The nanobody covered a patch of a BrxA/BrxB family bacilliredoxin made up of strands, a neighboring loop and parts of the flanking helices, where hydrophobic and charged side chains lay close together. All structures and binding effects here were predicted rather than measured, and may be mistaken.

Target sequence: MPYSPLLVKPMREELTSVGFVELLTADDVDRAMKDAATGVTLVAINSVTGCAAGMARPGARVALSGDAKRPDRLLTVFDEQDLEATAQMRSHFPDIPPSHPSFALFKDGELVHFVPRHRIEGRDAESVAADLEAAFNEFGQ

Starting nanobody: QLQLVESGGGLVQAGGSMRLSCAASRNITRFEMGWHRQAPGKQRELVAKIIRRYITYADSVKGRFTISRDNTKNTVYLQMNSLKVEDTAVYYCAARDIIEYDDYWGQGTQVTVSS

The two are predicted to dock like this:
């Protein structure tokens, strides 16, 4: 059962306020990922995180407010809520077990870095951000 | 567990070519695969790496070396052309699981480029 839209709205806004574009449908994902065939694209797999993985969104916000190279596009799908969009996004990396929250980084349409849930659990926002920042700097322009 | 076995090293004259192979014990599709080298008295350095179709080369080998992979054979290759004496090193195959972040290394193969 998906959560109330009012409950998840702050979680969506935590990402959109720093430049993430929400992809709500499978068609939204298809259009956005055609653009991701060039440049660097960060995809956040958002979720109602609760407990141990609660620093995913804060970590992304820290990474994007710092000095690291910024991805050309920031995209997000909300697992548990926008199920068809999330499934469509995961079709771009079907060899990766489903995980939320998580991050996928694409360079010129190829998945080059992935941060699964278990690499977020138990970590503070700075540690999550450091992982993202290292990837941004390695693959950025 | 992933095991990596390099082959194809040996002696070659400067200006020559050599192809290294790295056989993996299981499917490598989700792995970042790469070649590193270590010359005597120097630190190990990245030569080339490949994740899916994205490829990175060290500046010192760009245009001379080509990395490729065949996921159906669980094999990664390094084609080395226009070899220089400076390319003399032990070459190691490396893999990184992009999910678990585990690193795996082969035992290395010696490449010696004679002048």
């Amino acid at each position: 059962m998906p959560y109330s839209p009012l409950l998840v709205k702050p979680m969506r806004e935590e990402l959109t306020s720093v430049g993430f574009v929400e992809l709500l449908t499978a068609d939204d994902v298809d259009r956005a990922m055609k653009d991701a065939a060039t440049g660097v694209t960060l995809v956040a797999i958002n979720s109602v995180t609760g407990c141990a993985a609660g620093m995913a969104r804060p970590g992304a916000r820290v990474a994007l407010s710092g000095d690291a190279k910024r991805p050309d596009r920031l995209l997000t799908v909300f697992d548990e809520q926008d199920l068809e969009a999330t499934a469509q996004m995961r079709s771009h990396f079907p060899d990766i077990p489903p995980s939320h929250p998580s991050f996928a980084l694409f360079k010129d349409g190829e998945l080059v870095h992935f941060v699964p849930r278990h690499r977020i659990e138990g970590r503070d926002a700075e540690s999550v951000a450091a992982d993202l920042e290292a990837a941004f700097n390695e693959f950025g322009q | 567990q992933l095991q990596l076995v390099e082959s194809g090293g040996g002696l070659v004259q400067a200006g020559g070519s050599m192809r290294l192979s790295c056989a993996a014990s299981r499917n490598i599709t989700r792995f970042e695969m790469g070649w590193h080298r270590q010359a005597p008295g120097k630190q190990r350095e990245l030569v080339a790496k490949i994740i899916r179709r994205y490829i990175t080369y060290a500046d010192s080998v760009k245009g001379r070396f080509t990395i490729s992979r065949d996921n159906t054979k669980n094999t990664v290759y390094l084609q080395m052309n226009s070899l220089k004496v400076e390319d003399t090193a032990v070459y190691y195959c490396a893999a990184r699981d992009i999910i678990e972040y585990d690193d795996y290394w082969g035992q290395g193969t010696q490449v010696t480029v004679s002048s």

Residues are numbered sequentially along each chain, without an antibody numbering scheme. At the start, the binder's CDR2 lay against target residues L111, V112 and F139, with salt bridges to D95 and E138. CDR3 reached target I96, F114, H118 and R119, while CDR1 approached E138. Each design made one replacement in the current lead, initially the starting nanobody.

## Design 1: I99W

The CDR3 replacement I99W was computed to be strongly favorable. Isoleucine had rested on target I96 and F114, with a backbone hydrogen bond to H118. Tryptophan kept these contacts and also spread across target P97, S99, P116 and H118, while binder R30 gained contact with I96. Its broad ring probably suited this proline-rich surface by covering more of it. This design became the current lead.

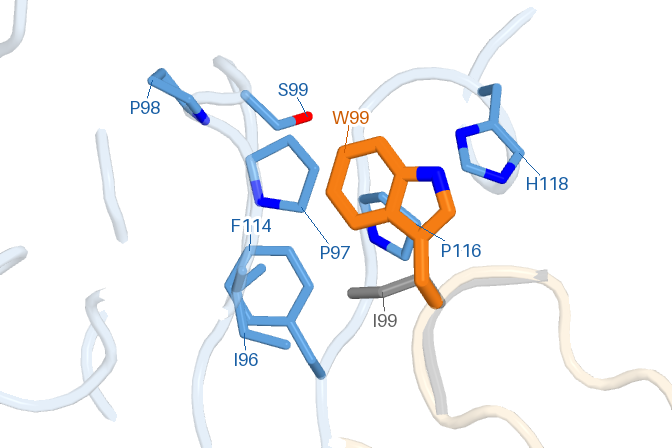
I99W, with the old side chain in gray, the new one in orange, and target residues including I96, P97, F114 and P116 in blue. These views use one predicted model apiece and draw its polar contacts as dashes; the discussion ignores those that don't recur across predictions.

## Design 2: I51F

In CDR2, I51F was computed to be highly unfavorable. Isoleucine had touched target V112, and phenylalanine reached L111 as well. Elsewhere, however, binder R30 and I98 both lost contact with target I96. The bulkier ring may have shifted how the binder sat, and I51 was retained.

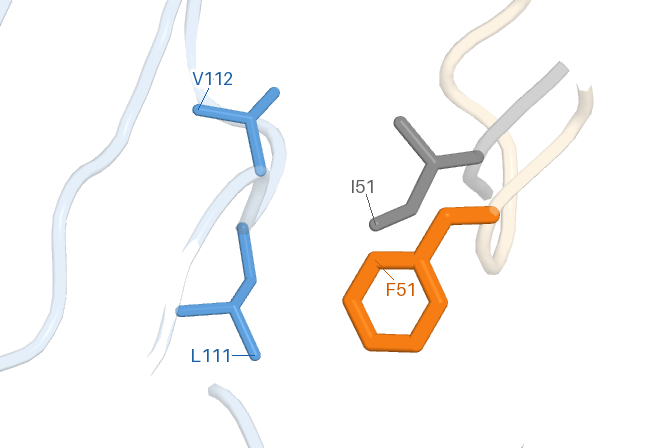
I51F beside target L111 and V112.

## Design 3: E32R

E32R, in CDR1, was computed to be favorable. Glutamate had placed a negative charge near target E138. Arginine formed a salt bridge with that residue and a hydrogen bond to the backbone of target V112, while binder I98 moved from target I96 to H113 and F114. Turning repulsion into attraction likely explained the gain. The current lead now carried I99W and E32R.

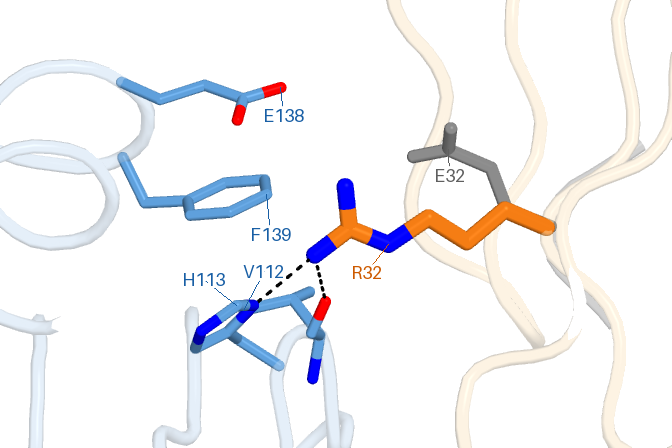
E32R with target V112, H113, E138 and F139.

## Design 4: Y101F

Removing a CDR3 hydroxyl through Y101F was computed to be unfavorable. Phenylalanine still lay against target H113 and R119, but lacked tyrosine's hydrogen bonds to D131 and the F114 backbone. That loss suggested a need for polar bonding as well as packing, and tyrosine stayed.

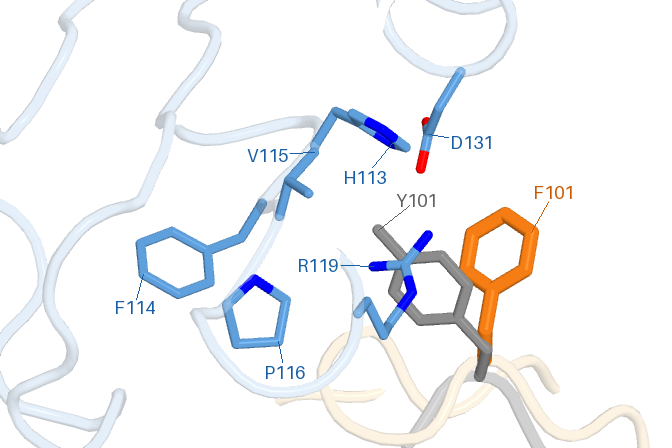
Y101F among target H113, F114, R119 and D131.

## Design 5: I98V

The computed effect of I98V was roughly neutral. In the current lead, this CDR3 isoleucine sat against target L111, H113 and F114, whereas the smaller valine only grazed I96, F114 and P116. Close packing here apparently contributed little. The replacement was not carried forward.

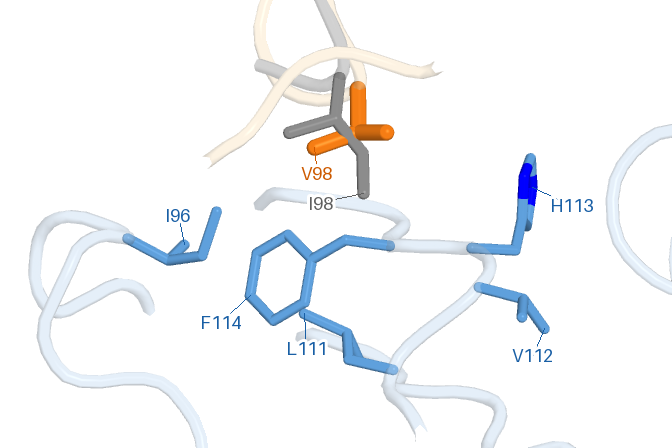
I98V near target I96, L111, H113 and F114.

## Design 6: I51F

With R32 now present in the binder, I51F was computed to be strongly unfavorable. Isoleucine contacted target V112 and F139 in this background, but phenylalanine kept only V112. Taken together, the results in both backgrounds suggested that a branched aliphatic side chain fitted here better than a rigid ring. The current lead stood.

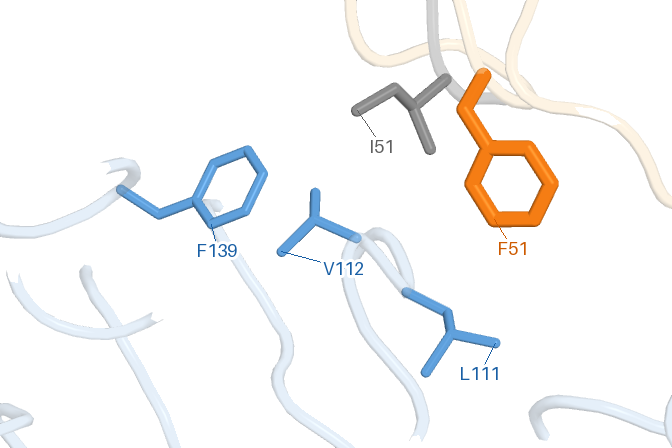
I51F with target L111, V112 and F139.

## Design 7: I98L

I98L made essentially no computed difference. Leucine, the same size as isoleucine but branched differently, exchanged packing against target L111, H113 and F114 for glancing contacts with I96, V112, H113 and F114. As with valine, the position seemed tolerant of a looser fit. I98 remained.

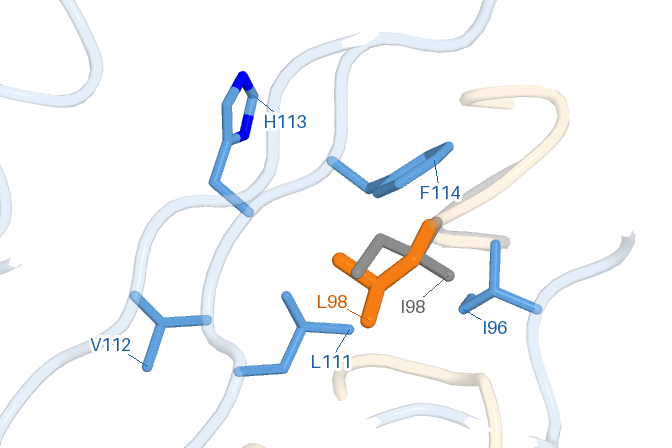
I98L near target I96, L111, V112, H113 and F114.

## Design 8: W99G

A large unfavorable effect was computed for W99G. Tryptophan's broad coverage of the target gave way to faint contacts with F114, P116 and R119, and binder Y101 lost its hydrogen bond to the target F114 backbone. New hydrogen bonds from binder R30, R52 and Y54 to the target backbone evidently did not compensate. Glycine may also have made CDR3 more flexible, and it was not kept.

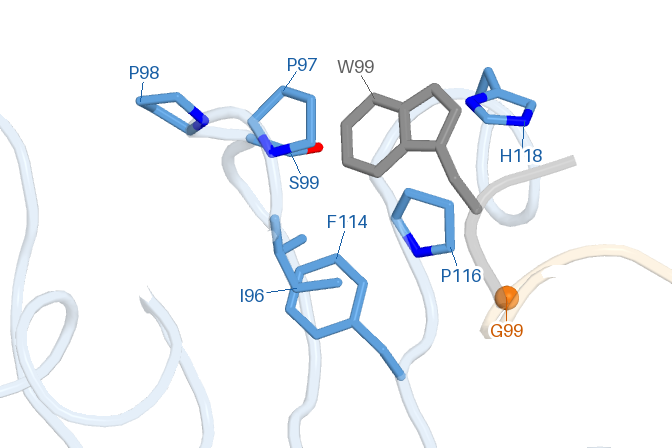
W99G against target I96, P97, F114, P116 and H118.

## Design 9: W99D

At the same position, W99D was computed to be unfavorable. Aspartate still met target F114 and P116, but no longer I96, P97, S99 or H118. Binder Y101 again lost its bond to the target backbone. A short, charged side chain was probably a poor match for this largely nonpolar patch, and the current lead kept tryptophan.

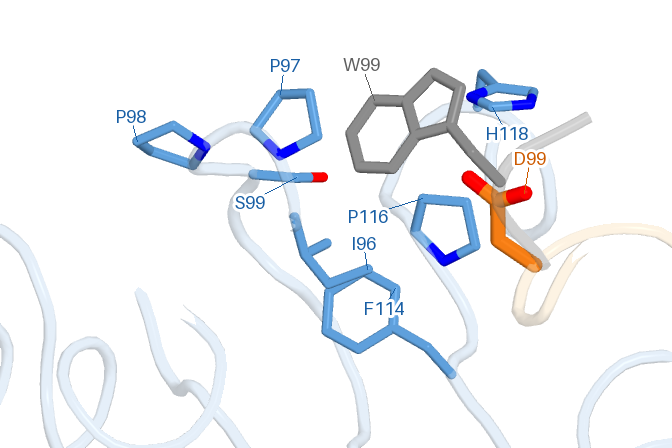
W99D with target I96, P97, S99, F114, P116 and H118.

## Design 10: Y54D

The CDR2 replacement Y54D was computed to be unfavorable. Tyrosine had lain across target K107, V112 and F139, while aspartate touched only V112 and formed no salt bridge with K107. The loss of aromatic packing was the likely cost, although binder I98 also shifted its contacts. Y54 was retained.

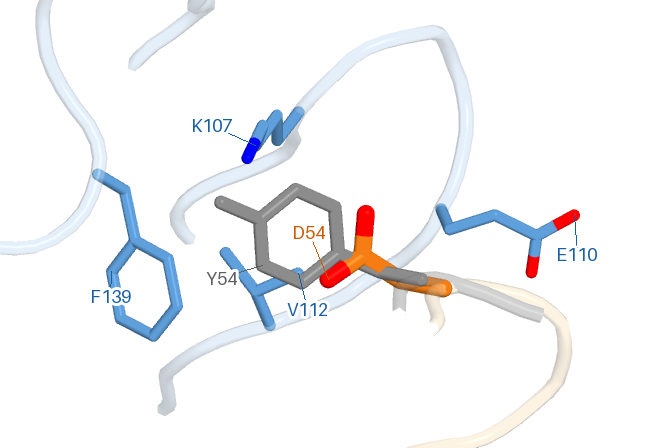
Y54D beside target K107, E110, V112 and F139.

## Design 11: Y101V

Y101V was computed to be very unfavorable. Valine maintained contact with target R119 but gave up H113, along with the hydrogen bonds to D131 and the F114 backbone. The penalty exceeded that for phenylalanine, suggesting that the ring mattered in addition to the hydroxyl. The current lead was unchanged.

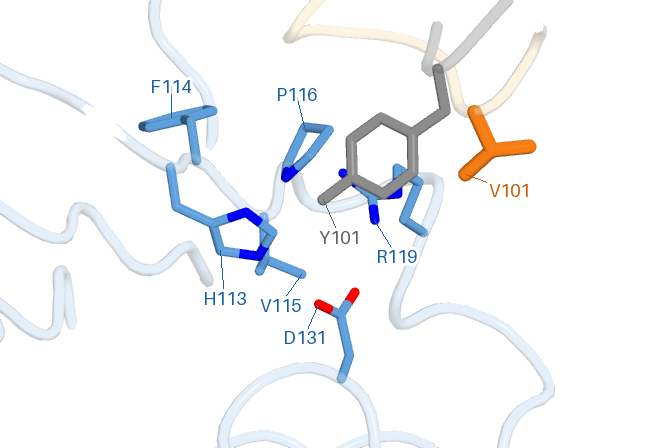
Y101V among target H113, F114, R119 and D131.

## Design 12: Y101W

For Y101W, the computed outcome was about neutral. Like tyrosine, tryptophan contacted target H113 and R119 and hydrogen-bonded to the F114 backbone. It lost the hydrogen bond to target D131 but packed against that residue, V115 and P116. An aromatic ring bearing a hydrogen-bond donor seemed to be the shared requirement. With no clear gain, Y101 stayed.

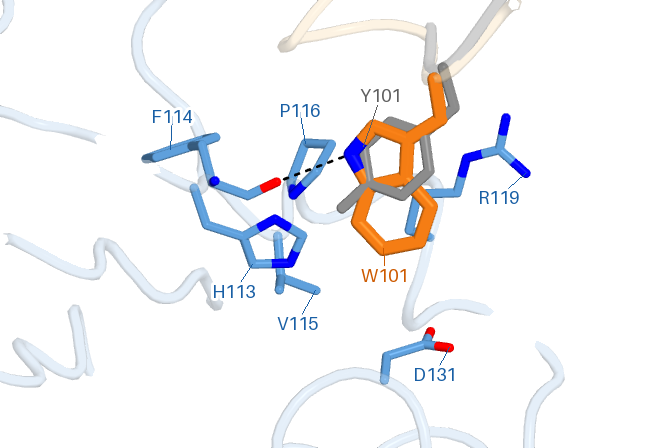
Y101W with target H113, F114, V115, P116, R119 and D131.

## Design 13: R53K

R53K, in CDR2, was computed to be essentially neutral. Both arginine and lysine leaned against target E110 without forming a salt bridge. Preserving the contact probably explained the similar outcome, and the replacement was not adopted.

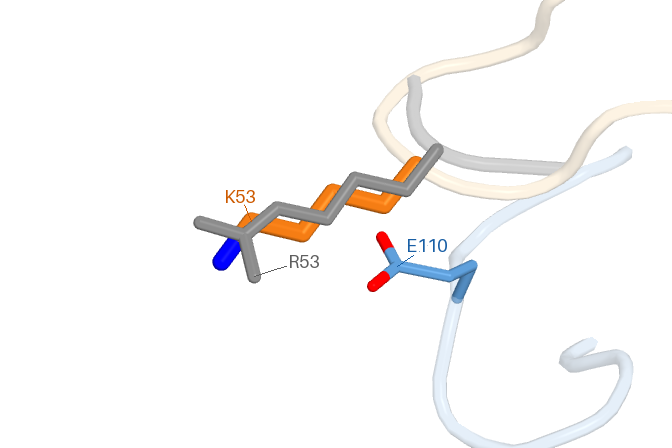
R53K next to target E110.

## Design 14: D97E

Lengthening a CDR3 side chain with D97E was computed to be unfavorable. Neither residue made a persistent contact with the target, so direct interactions did not explain the result. Nearby, binder W99 lost its contact with target S99 and its backbone hydrogen bond to H118, hinting that D97 helped shape the loop. Aspartate was kept.

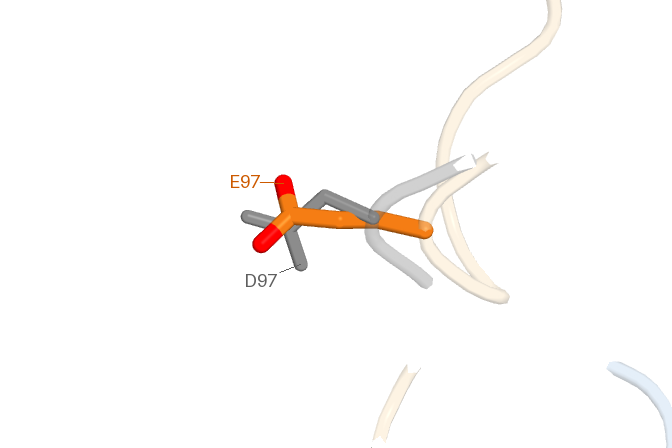
D97E, with no target residue close enough to be drawn.

## Design 15: R53L

Little change was computed for R53L. Leucine rested against target E110 as arginine had, despite carrying no charge. Positive charge therefore appeared dispensable here, even beside an acidic residue. The current lead retained R53.

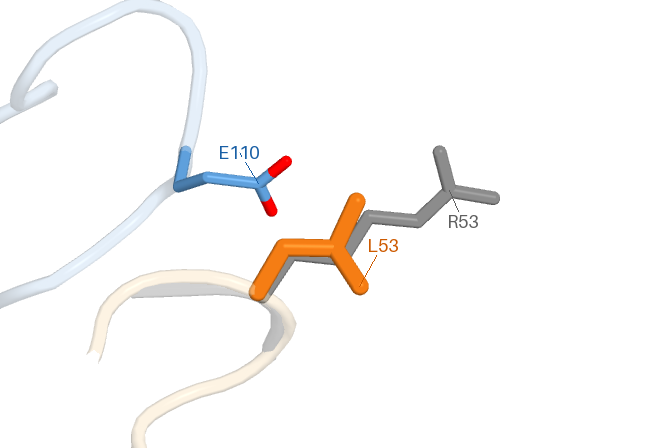
R53L next to target E110.

## Design 16: K49R

The CDR2 replacement K49R was computed to be about neutral. Arginine preserved lysine's salt bridge with target E138, suggesting that either positive side chain could serve. Binder E100 also gained a hydrogen bond to target H118, but that bond had appeared in unfavorable designs too. K49 stayed.

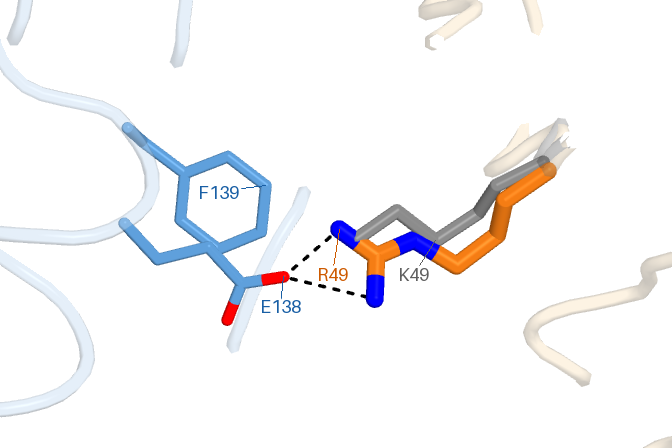
K49R with target E138 and F139.

## The final design and what the target favored

The best design overall was design 3, which combined I99W and E32R. Its predicted binding was far more favorable than that of the starting nanobody, and its interface was modelled with moderate confidence.

Final nanobody: QLQLVESGGGLVQAGGSMRLSCAASRNITRFRMGWHRQAPGKQRELVAKIIRRYITYADSVKGRFTISRDNTKNTVYLQMNSLKVEDTAVYYCAARDIWEYDDYWGQGTQVTVSS

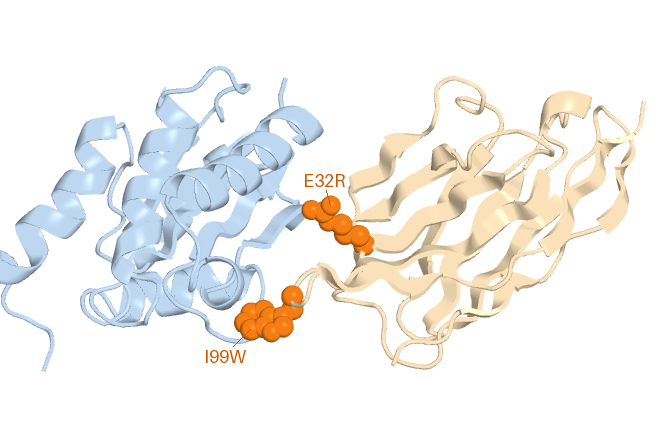
The whole final complex, with the target in pale blue, the binder in pale orange, and the side chains from E32R and I99W as orange spheres.

The predictions favored a large aromatic side chain at binder position 99, covering the target patch around I96, P97, F114 and P116. At binder position 101 they favored a ring able to donate a hydrogen bond to the target F114 backbone, either tyrosine or tryptophan. Opposite target E138 they preferred positive charge, supplied by arginine at binder position 32 and lysine or arginine at 49. Binder I51 and Y54 provided packing over target V112 and F139, while binder positions 53 and 98 tolerated the replacements tried without benefiting from them.

The binder features to avoid, by these predictions, were glycine or aspartate at 99, phenylalanine or valine at 101, acidic side chains at 32 or 54, and phenylalanine at 51. They also favored leaving D97 in place, even though it made no steady contact with the target.